# Shaping a minibinder for the mannose-specific EIIAB component

The target is the mannose-specific EIIAB component of the PTS, a bacterial system that couples sugar uptake to phosphorylation. The sequence used here may represent just one of its domains.

Target sequence: MNIVLARIDDRLIHGQVVTTWAKETKCERIIVCNDEISRDTIRKTLLTQVAPPGITASVVDIDKTIRVYNNPKYAETRALLLFTNPTDVLRLVEGGVGIKSVNIGGMSFKEGKRQITKVVSVNEQDVKAFQELHNRGVELEIRKVTSDSKVDLMSVLNGGH

Starting binder: NREMIRQEIAFLEKYLRIVRKLLKKYQEMYRKKKTKKLKGNVEEAEGYERETKAEIARLRAML

Computed backbone of the complex, before any changes:
Amino acid sequence: MNIVLARIDDRLIHGQVVTTWAKETKCERIIVCNDEISRDTIRKTLLTQVAPPGITASVVDIDKTIRVYNNPKYAETRALLLFTNPTDVLRLVEGGVGIKSVNIGGMSFKEGKRQITKVVSVNEQDVKAFQELHNRGVELEIRKVTSDSKVDLMSVLNGGH
Amino acid sequence: NREMIRQEIAFLEKYLRIVRKLLKKYQEMYRKKKTKKLKGNVEEAEGYERETKAEIARLRAML
């Protein structure tokens, strides 16, 4: 599998992903990497059916994503990976998936999270996962759209109050 | 900004059509066999329909 983008966006597949990120990366596939959604028949169907012509969307659990990454049949497949959280990204990296950079596009505010930018909110589990990804040499960059300048995630996490 | 809002509305209108097809499918199945699982599927699809309609209306108001 040729990973052209690894993006955290808890809205998953929406108009911005289809019109900007998928076009910019020239991906063939959008893969939503998520255990819970892979077992949710309604949500899985909705996500797979919204793909534009020429792009295949699928929802795959984390363990299966690792297996697909290592399958020679898909070695040349240009894949855009979508995640709702950094813990699932870390699980792929721990499984030997070659992710060198993660784009953080959006992590919505929820109860138990703190807002660190306009578009990114985190809990303790998210912070731990981001720290471990950083310690493994993974770039963590915040951009909502392709034309944004990169913001280093660790700079805003470590900028503390 | 306005063009991105129009593109998101177009995406959500496609999404809403898919939700409505699934809702109709699960309503038919529930009518024929009234299981707890099928009732849950109908209610979940109804939730997605309400949320999607509300988001379309919100975005249209920003234009």

The target's site has two main parts. One runs from loop residues Arg11, Ile13 and His14 into a helix carrying Gly15 and Gln16. The other extends from Asp40 along a helix carrying Ile42, Thr45, Leu46, Gln49 and Val50. The 63-residue binder faces the site with two helices, and each mutant is made from, and compared with, the running best.

Every structure and binding effect here is a model's prediction, not an experimental finding.

## The target helix from Ile42 to Val50

Problem: Assess whether p.Ile18Leu damages predicted binding to the target.

Solution: It does; modelled binding suffers. Ile18, on the binder's first helix, rests against target Leu46, Gln49 and Val50, whereas leucine reaches only Gln49. The two are equal in size, so branching close to the backbone probably suits this surface better. Ile18 stays.

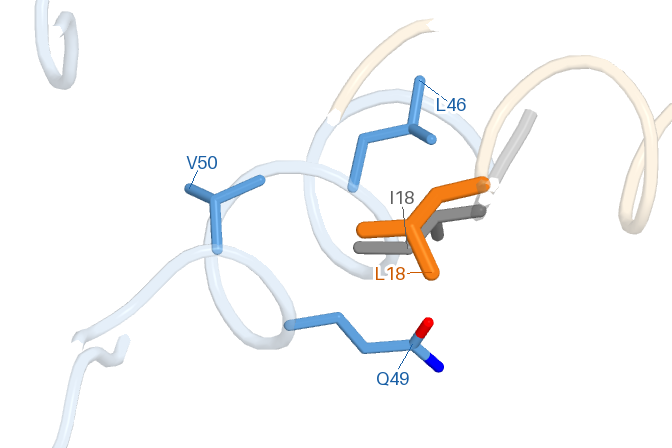
The p.Ile18Leu mutation beside target Leu46, Gln49 and Val50, with the old side chain gray, the new one orange and target residues blue. Dashes in these pictures mark polar contacts in a single prediction; the text goes by what most predictions agree on, which may be fewer bonds.

Problem: Would the p.Arg20Gln + p.Glu44Gln mutant be predicted to bind less well than the running best?

Solution: No; better binding is predicted. Glu44, on the binder's second helix, holds a negative charge near target Asp40. Glutamine replaces that repulsion with a hydrogen bond and still touches target Ile42. This is the likely source of the gain, since binder position 20 has no lasting contact in either form, but the mutations are not tested separately. Both are carried forward.

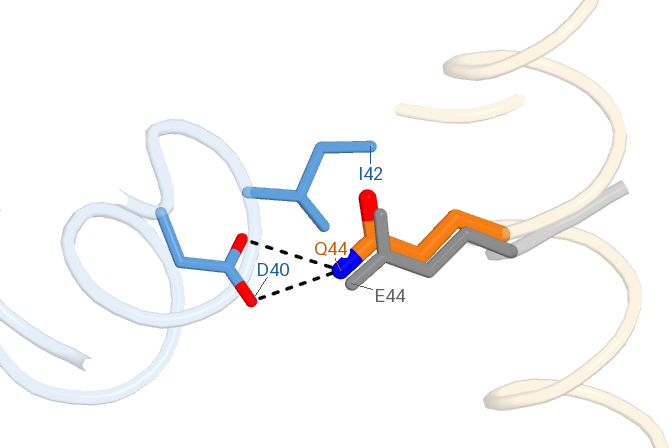
The p.Glu44Gln mutation beside target Asp40 and Ile42.

Problem: What's the predicted effect of p.Ala45Ile on binding?

Solution: Positive, and strongly so. Ala45, on the binder's second helix, only grazes target Ile42, while isoleucine settles against it. The extra hydrocarbon presumably fills a gap, outweighing a lost contact between binder Tyr48 and target Arg43. This mutant becomes the running best.

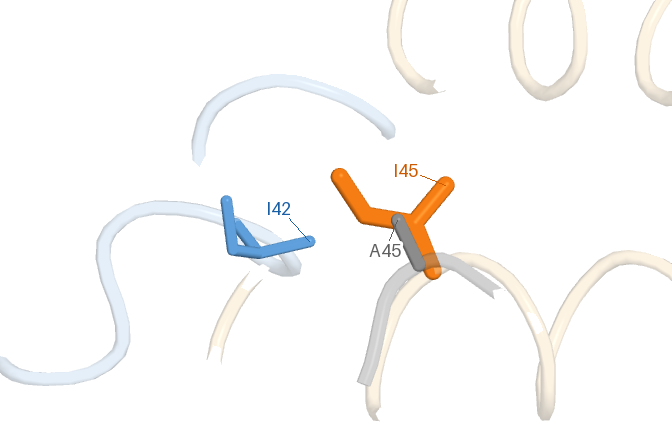
The p.Ala45Ile mutation beside target Ile42.

Problem: Would p.Val19Met + p.Ile45Tyr be a gain or a loss for modelled binding?

Solution: A large loss. On the binder's first helix, Met19 touches target Leu46 just as valine does. Binder Tyr45 reaches both target Ile42 and Leu46, but its neighbours Gln44 and Tyr48 lose hold of Ile42. The ring may crowd them away, though methionine could share the blame. Neither mutation is kept.

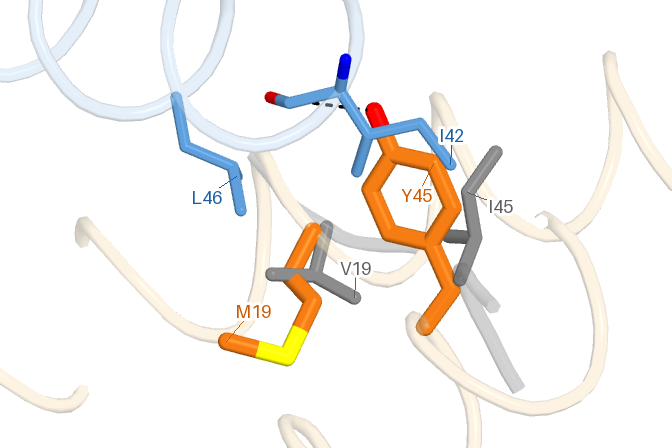
The p.Val19Met + p.Ile45Tyr mutations beside target Ile42 and Leu46.

Problem: Assess whether p.Gln44Glu + p.Ile45Val damages predicted binding.

Solution: It does; binding is expected to weaken. Binder Glu44 trades the hydrogen bond to target Asp40 for the old meeting of like charges. Binder Val45 still lies against target Ile42, but with a smaller side chain. Either could cost something, and both are dropped.

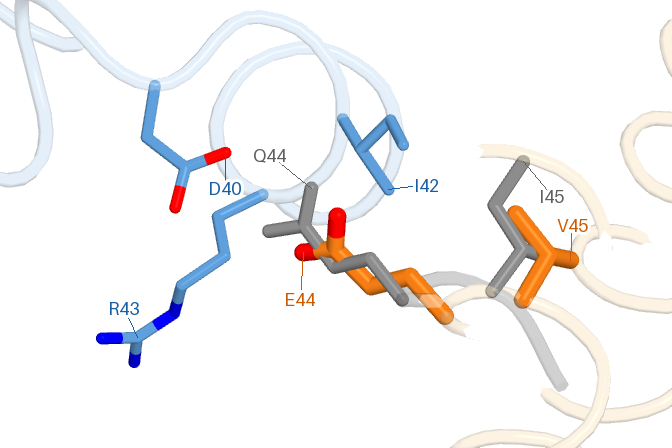
The p.Gln44Glu + p.Ile45Val mutations near target Asp40, Ile42 and Arg43.

## The target stretch from Arg11 to Gln16

Problem: Would the p.Glu8Thr mutant be expected to bind less well than the running best?

Solution: Yes, weaker binding is predicted. Glu8, on the binder's first helix, forms a salt bridge with target Arg11 and a hydrogen bond to the backbone of target Gly15. Threonine merely brushes target Gln16, apparently lacking the reach and charge for either job. Glu8 stays.

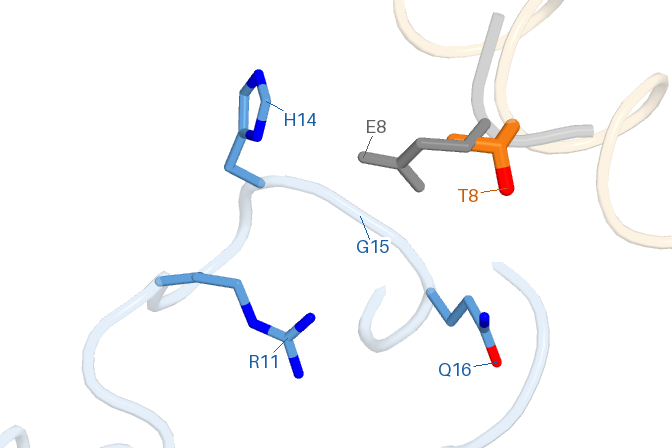
The p.Glu8Thr mutation near target Arg11, His14, Gly15 and Gln16.

Problem: What's the predicted effect of p.Glu8Val + p.Leu22Val?

Solution: Negative, severely. The mutant cannot be placed on the target with confidence, so its contacts are unknown. Valine cannot supply the polar bonds of binder Glu8, and it is shorter than Leu22, which sits against target Thr45 and Leu46 from the same binder helix. Weakening two separate anchors may be too much. Both mutations are set aside.

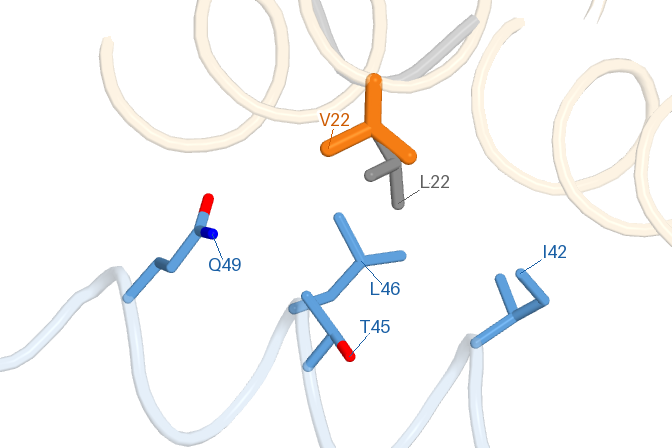
The p.Leu22Val mutation, with the mutant laid onto the earlier design's pose, near target Ile42, Thr45, Leu46 and Gln49.

Problem: Would p.Phe11Val be a gain or a loss for modelled binding?

Solution: A large loss. Phe11, on the binder's first helix, spans target Ile13, His14, Gly15 and Val50. Valine retains only Gly15, and binder Glu8 loses its hydrogen bond to that residue's backbone. A broad ring seems to tie the two parts of the site together, so Phe11 remains.

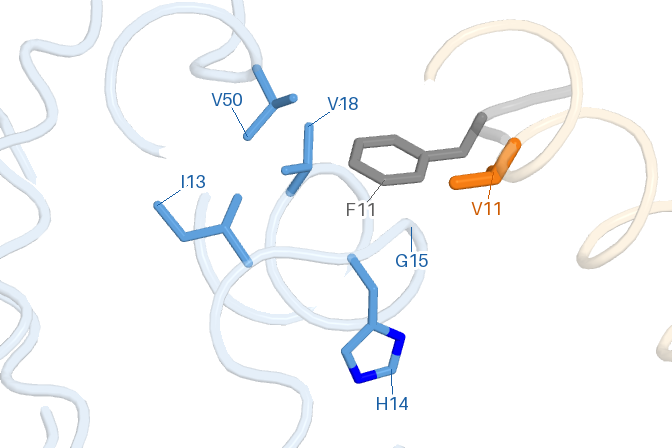
The p.Phe11Val mutation near target Ile13, His14, Gly15 and Val50.

Problem: Assess whether p.Phe11Tyr + p.Val19Ala damages predicted binding.

Solution: It does; binding is predicted to suffer. Binder Tyr11 keeps phenylalanine's contacts and adds a hydrogen bond to the backbone of target Ile13, while binder Lys14 gains one to the backbone of target Ala51. Binder Ala19, however, scarcely reaches target Leu46, where valine sits snugly. The added bonds bring no net gain, and this mutant cannot tell us which mutation is responsible. Neither is kept.

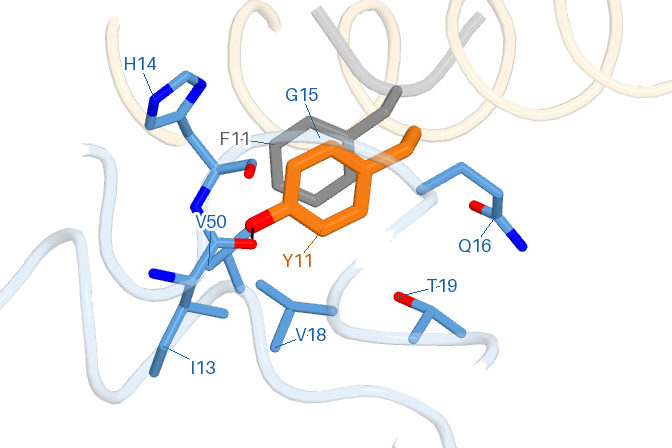
The p.Phe11Tyr mutation near target Ile13, His14, Gly15 and Val50.

## Target Ile42 and the binder's loop

Problem: Would the p.Asn41Gln + p.Ile45Thr mutant be predicted to bind less well than the running best?

Solution: Yes, much weaker binding is expected. On the binder's second helix, Gln41 touches target Ile42 as asparagine does, but Thr45 all but loses the contact isoleucine makes there. A smaller, polar side chain beside this oily residue is the likelier culprit, though it is not tested alone. Both mutations are dropped.

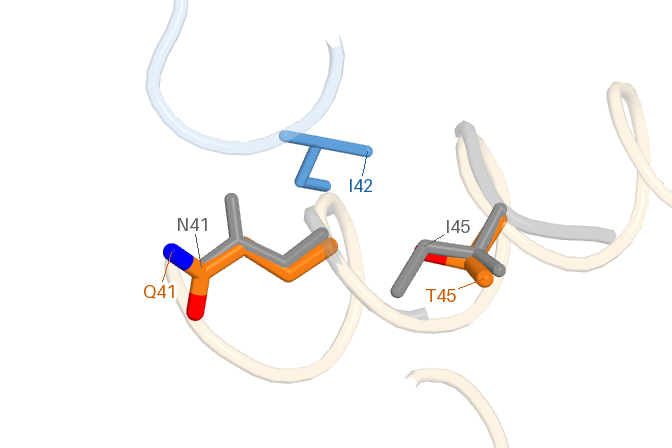
The p.Asn41Gln + p.Ile45Thr mutations beside target Ile42.

Problem: What's the predicted effect of p.Lys34Arg?

Solution: Neutral. Position 34 lies in the binder's loop, where neither residue makes a lasting contact with the target. Exchanging one positive charge for another there would be expected to matter little. Lys34 stays.

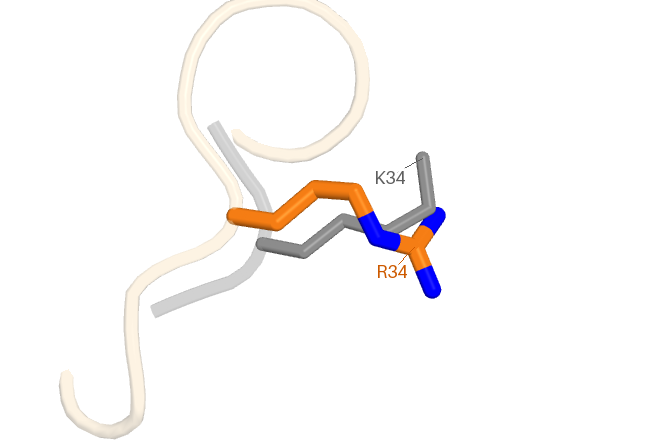
The p.Lys34Arg mutation, with no target residue close enough to be drawn.

## The binder face over target Ile42, Leu46 and Val50

Problem: Would p.Tyr15Lys + p.Leu22Phe be a gain or a loss for modelled binding?

Solution: A loss. Tyr15, on the binder's first helix, covers target Leu46 and Val50, but lysine keeps only Val50. Binder Phe22 adds target Gln49 to leucine's contacts with Thr45 and Leu46, and binder Tyr48 regains target Arg43. Uncovering part of the hydrophobic Leu46 may outweigh these additions, or the new ring may itself fit poorly. The running best is unchanged.

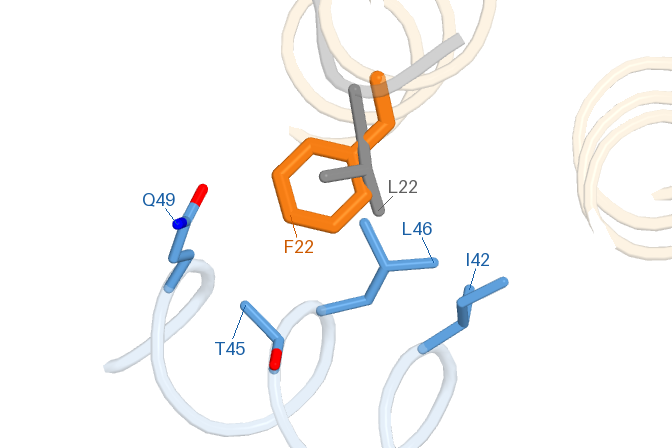
The p.Leu22Phe mutation near target Ile42, Thr45, Leu46 and Gln49.

Problem: Assess whether p.Phe11Lys + p.Ile45Leu damages predicted binding.

Solution: It does; the expected damage is heavy. Binder Lys11 abandons the ring's contacts and lies against target Gln16. Binder Glu8 loses its bond to target Gly15 and binder Ile18 leaves target Val50, although binder Tyr15 picks up target His14. Binder Leu45 still meets target Ile42, so suspicion falls mainly, without proof, on the missing ring. Neither mutation is kept.

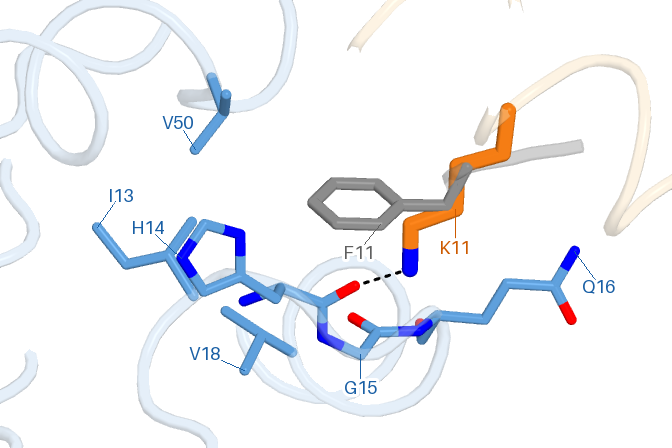
The p.Phe11Lys mutation near target Ile13, His14, Gly15, Gln16 and Val50.

Problem: Would the p.Ile45Phe mutant be expected to bind less well than the running best?

Solution: Yes, far weaker binding is predicted. Binder Phe45 lies on target Leu46 instead of Ile42, and binder Gln44 and Tyr48 lose Ile42 too. Binder Ile18 shifts from target Val50 to Leu46. This echoes the tyrosine mutant and suggests that a ring is too bulky here. Ile45 stays.

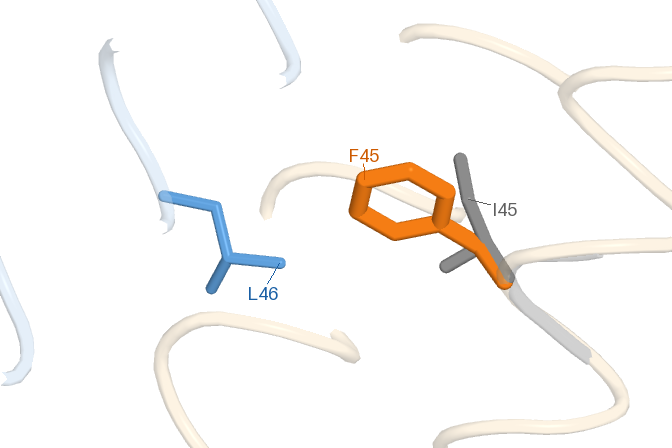
The p.Ile45Phe mutation beside target Leu46, with the old binder laid onto the new pose.

Problem: What's the predicted effect of p.Asn41His?

Solution: Neutral. Binder His41 rests on target Ile42 just as asparagine does, so this position appears to tolerate a different polar side chain. With no clear gain, Asn41 is retained.

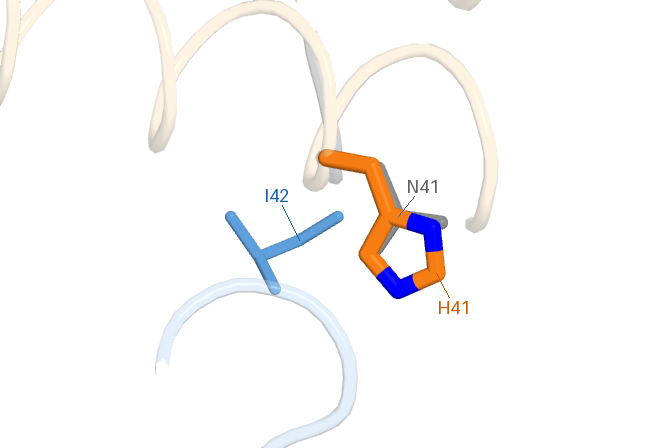
The p.Asn41His mutation beside target Ile42.

Problem: Would p.Val19Leu + p.Tyr26His be a gain or a loss for modelled binding?

Solution: A loss. Both positions lie on the binder's first helix and keep their partners, target Leu46 for position 19 and target Ile42 for position 26. The contacts therefore don't explain the result. Histidine may offer a poorer nonpolar surface than tyrosine, or leucine may fit less neatly than valine. Both mutations are dropped.

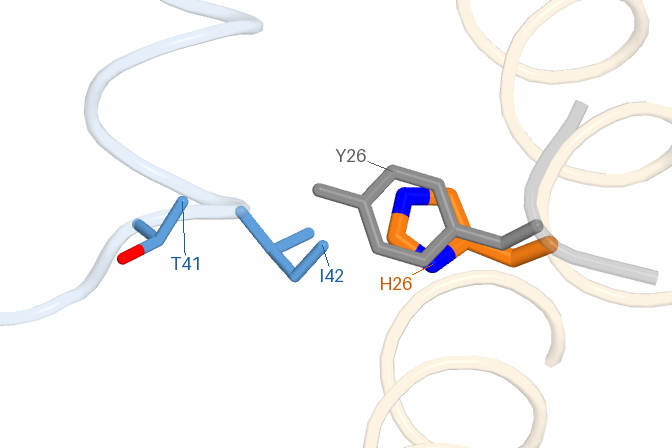
The p.Tyr26His mutation near target Thr41 and Ile42.

## The binder's first helix beside target Gly15 and Val50

Problem: Assess whether p.Phe11Asp damages predicted binding.

Solution: It does; modelled binding falls. Binder Asp11 keeps target Gly15 and hydrogen-bonds to the backbone of target Gln16, but gives up Ile13, His14 and Val50. Binder Glu8 again loses its backbone bond. The new hydrogen bond might be why the loss is milder than with valine, but it does not appear to replace the ring. Phe11 stays.

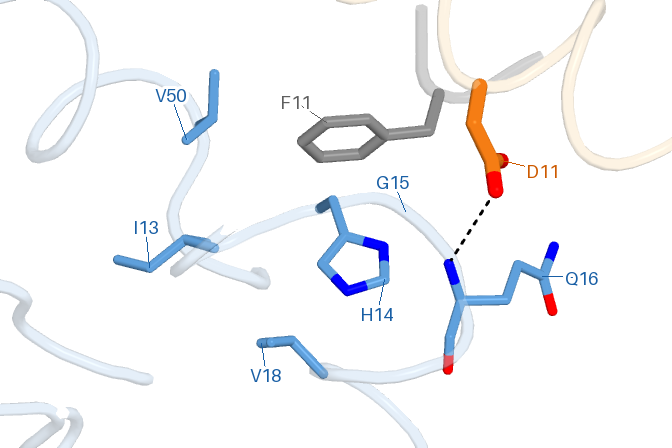
The p.Phe11Asp mutation near target Ile13, His14, Gly15, Gln16 and Val50.

Problem: Would p.Phe11Tyr, on its own, be predicted to bind less well than the running best?

Solution: Yes, weaker binding is expected. Binder Tyr11 still covers target His14, Gly15 and Val50, and meets target Ile13 through a backbone hydrogen bond instead of close packing. Both tyrosine mutants make this bond and both fare worse, so perhaps it cannot repay the cost of taking a hydroxyl out of water. Phenylalanine is retained.

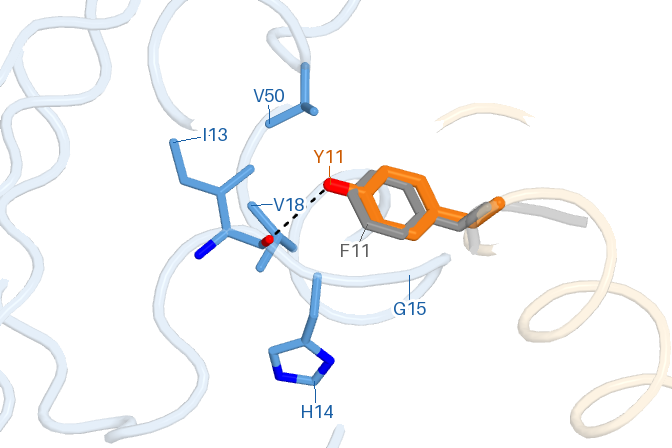
The p.Phe11Tyr mutation near target Ile13, His14, Gly15 and Val50.

Problem: What's the predicted effect of p.Lys14Phe?

Solution: Neutral. In the running best, Lys14 on the binder's first helix only skims target Val50 and Ala51. Phenylalanine sits more firmly on Val50, yet the added contact brings no clear benefit, perhaps because it lies at the rim of the interface. Lys14 stays.

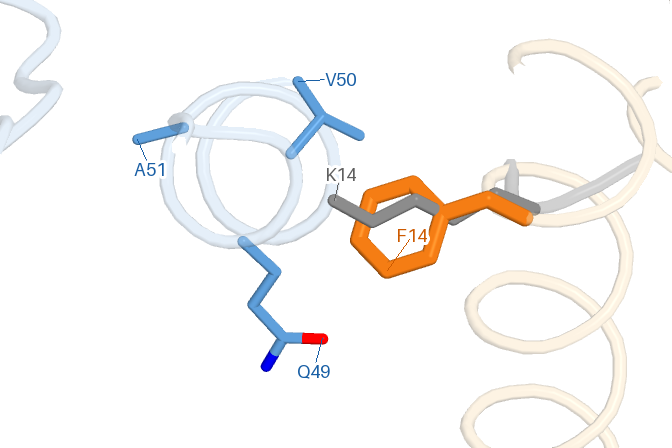
The p.Lys14Phe mutation near target Gln49, Val50 and Ala51.

## The whole interface

The best design overall carries p.Arg20Gln + p.Glu44Gln + p.Ala45Ile. It is predicted to bind far better than the starting binder, and its interface is modelled with confidence.

Final binder: NREMIRQEIAFLEKYLRIVQKLLKKYQEMYRKKKTKKLKGNVEQIEGYERETKAEIARLRAML

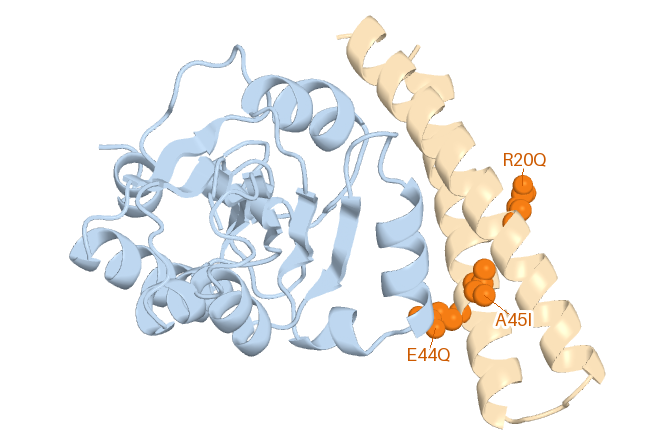
The final complex, with the target pale blue, the binder pale orange and side chains that differ from the start shown as orange spheres.

What does this target want from a binder? At one end of the site, the predictions favor a long acidic side chain at binder position 8, pairing with target Arg11 and the Gly15 backbone. Next to it they favor phenylalanine at position 11, bridging target Ile13, His14 and Gly15 to Val50. Valine, aspartate and even tyrosine fall short there.

Along target Leu46 and Val50, the predictions favor a hydrophobic face built from binder Tyr15, Ile18, Val19 and Leu22. Of these, only Ile18 is tested alone, and it is preferred to leucine.

Around target Ile42, they favor a medium-sized, branched hydrocarbon at binder position 45, with isoleucine the best tried, surrounded by binder Tyr26, Asn41 and Tyr48. Neutral glutamine appears to suit binder position 44, facing target Asp40. Binder positions 14, 34 and 41 tolerate the single swaps tried but gain nothing clear from them.

The predictions argue against shortening Glu8, replacing Phe11, putting a ring or a small side chain at position 45 and, less directly, placing a negative charge beside target Asp40.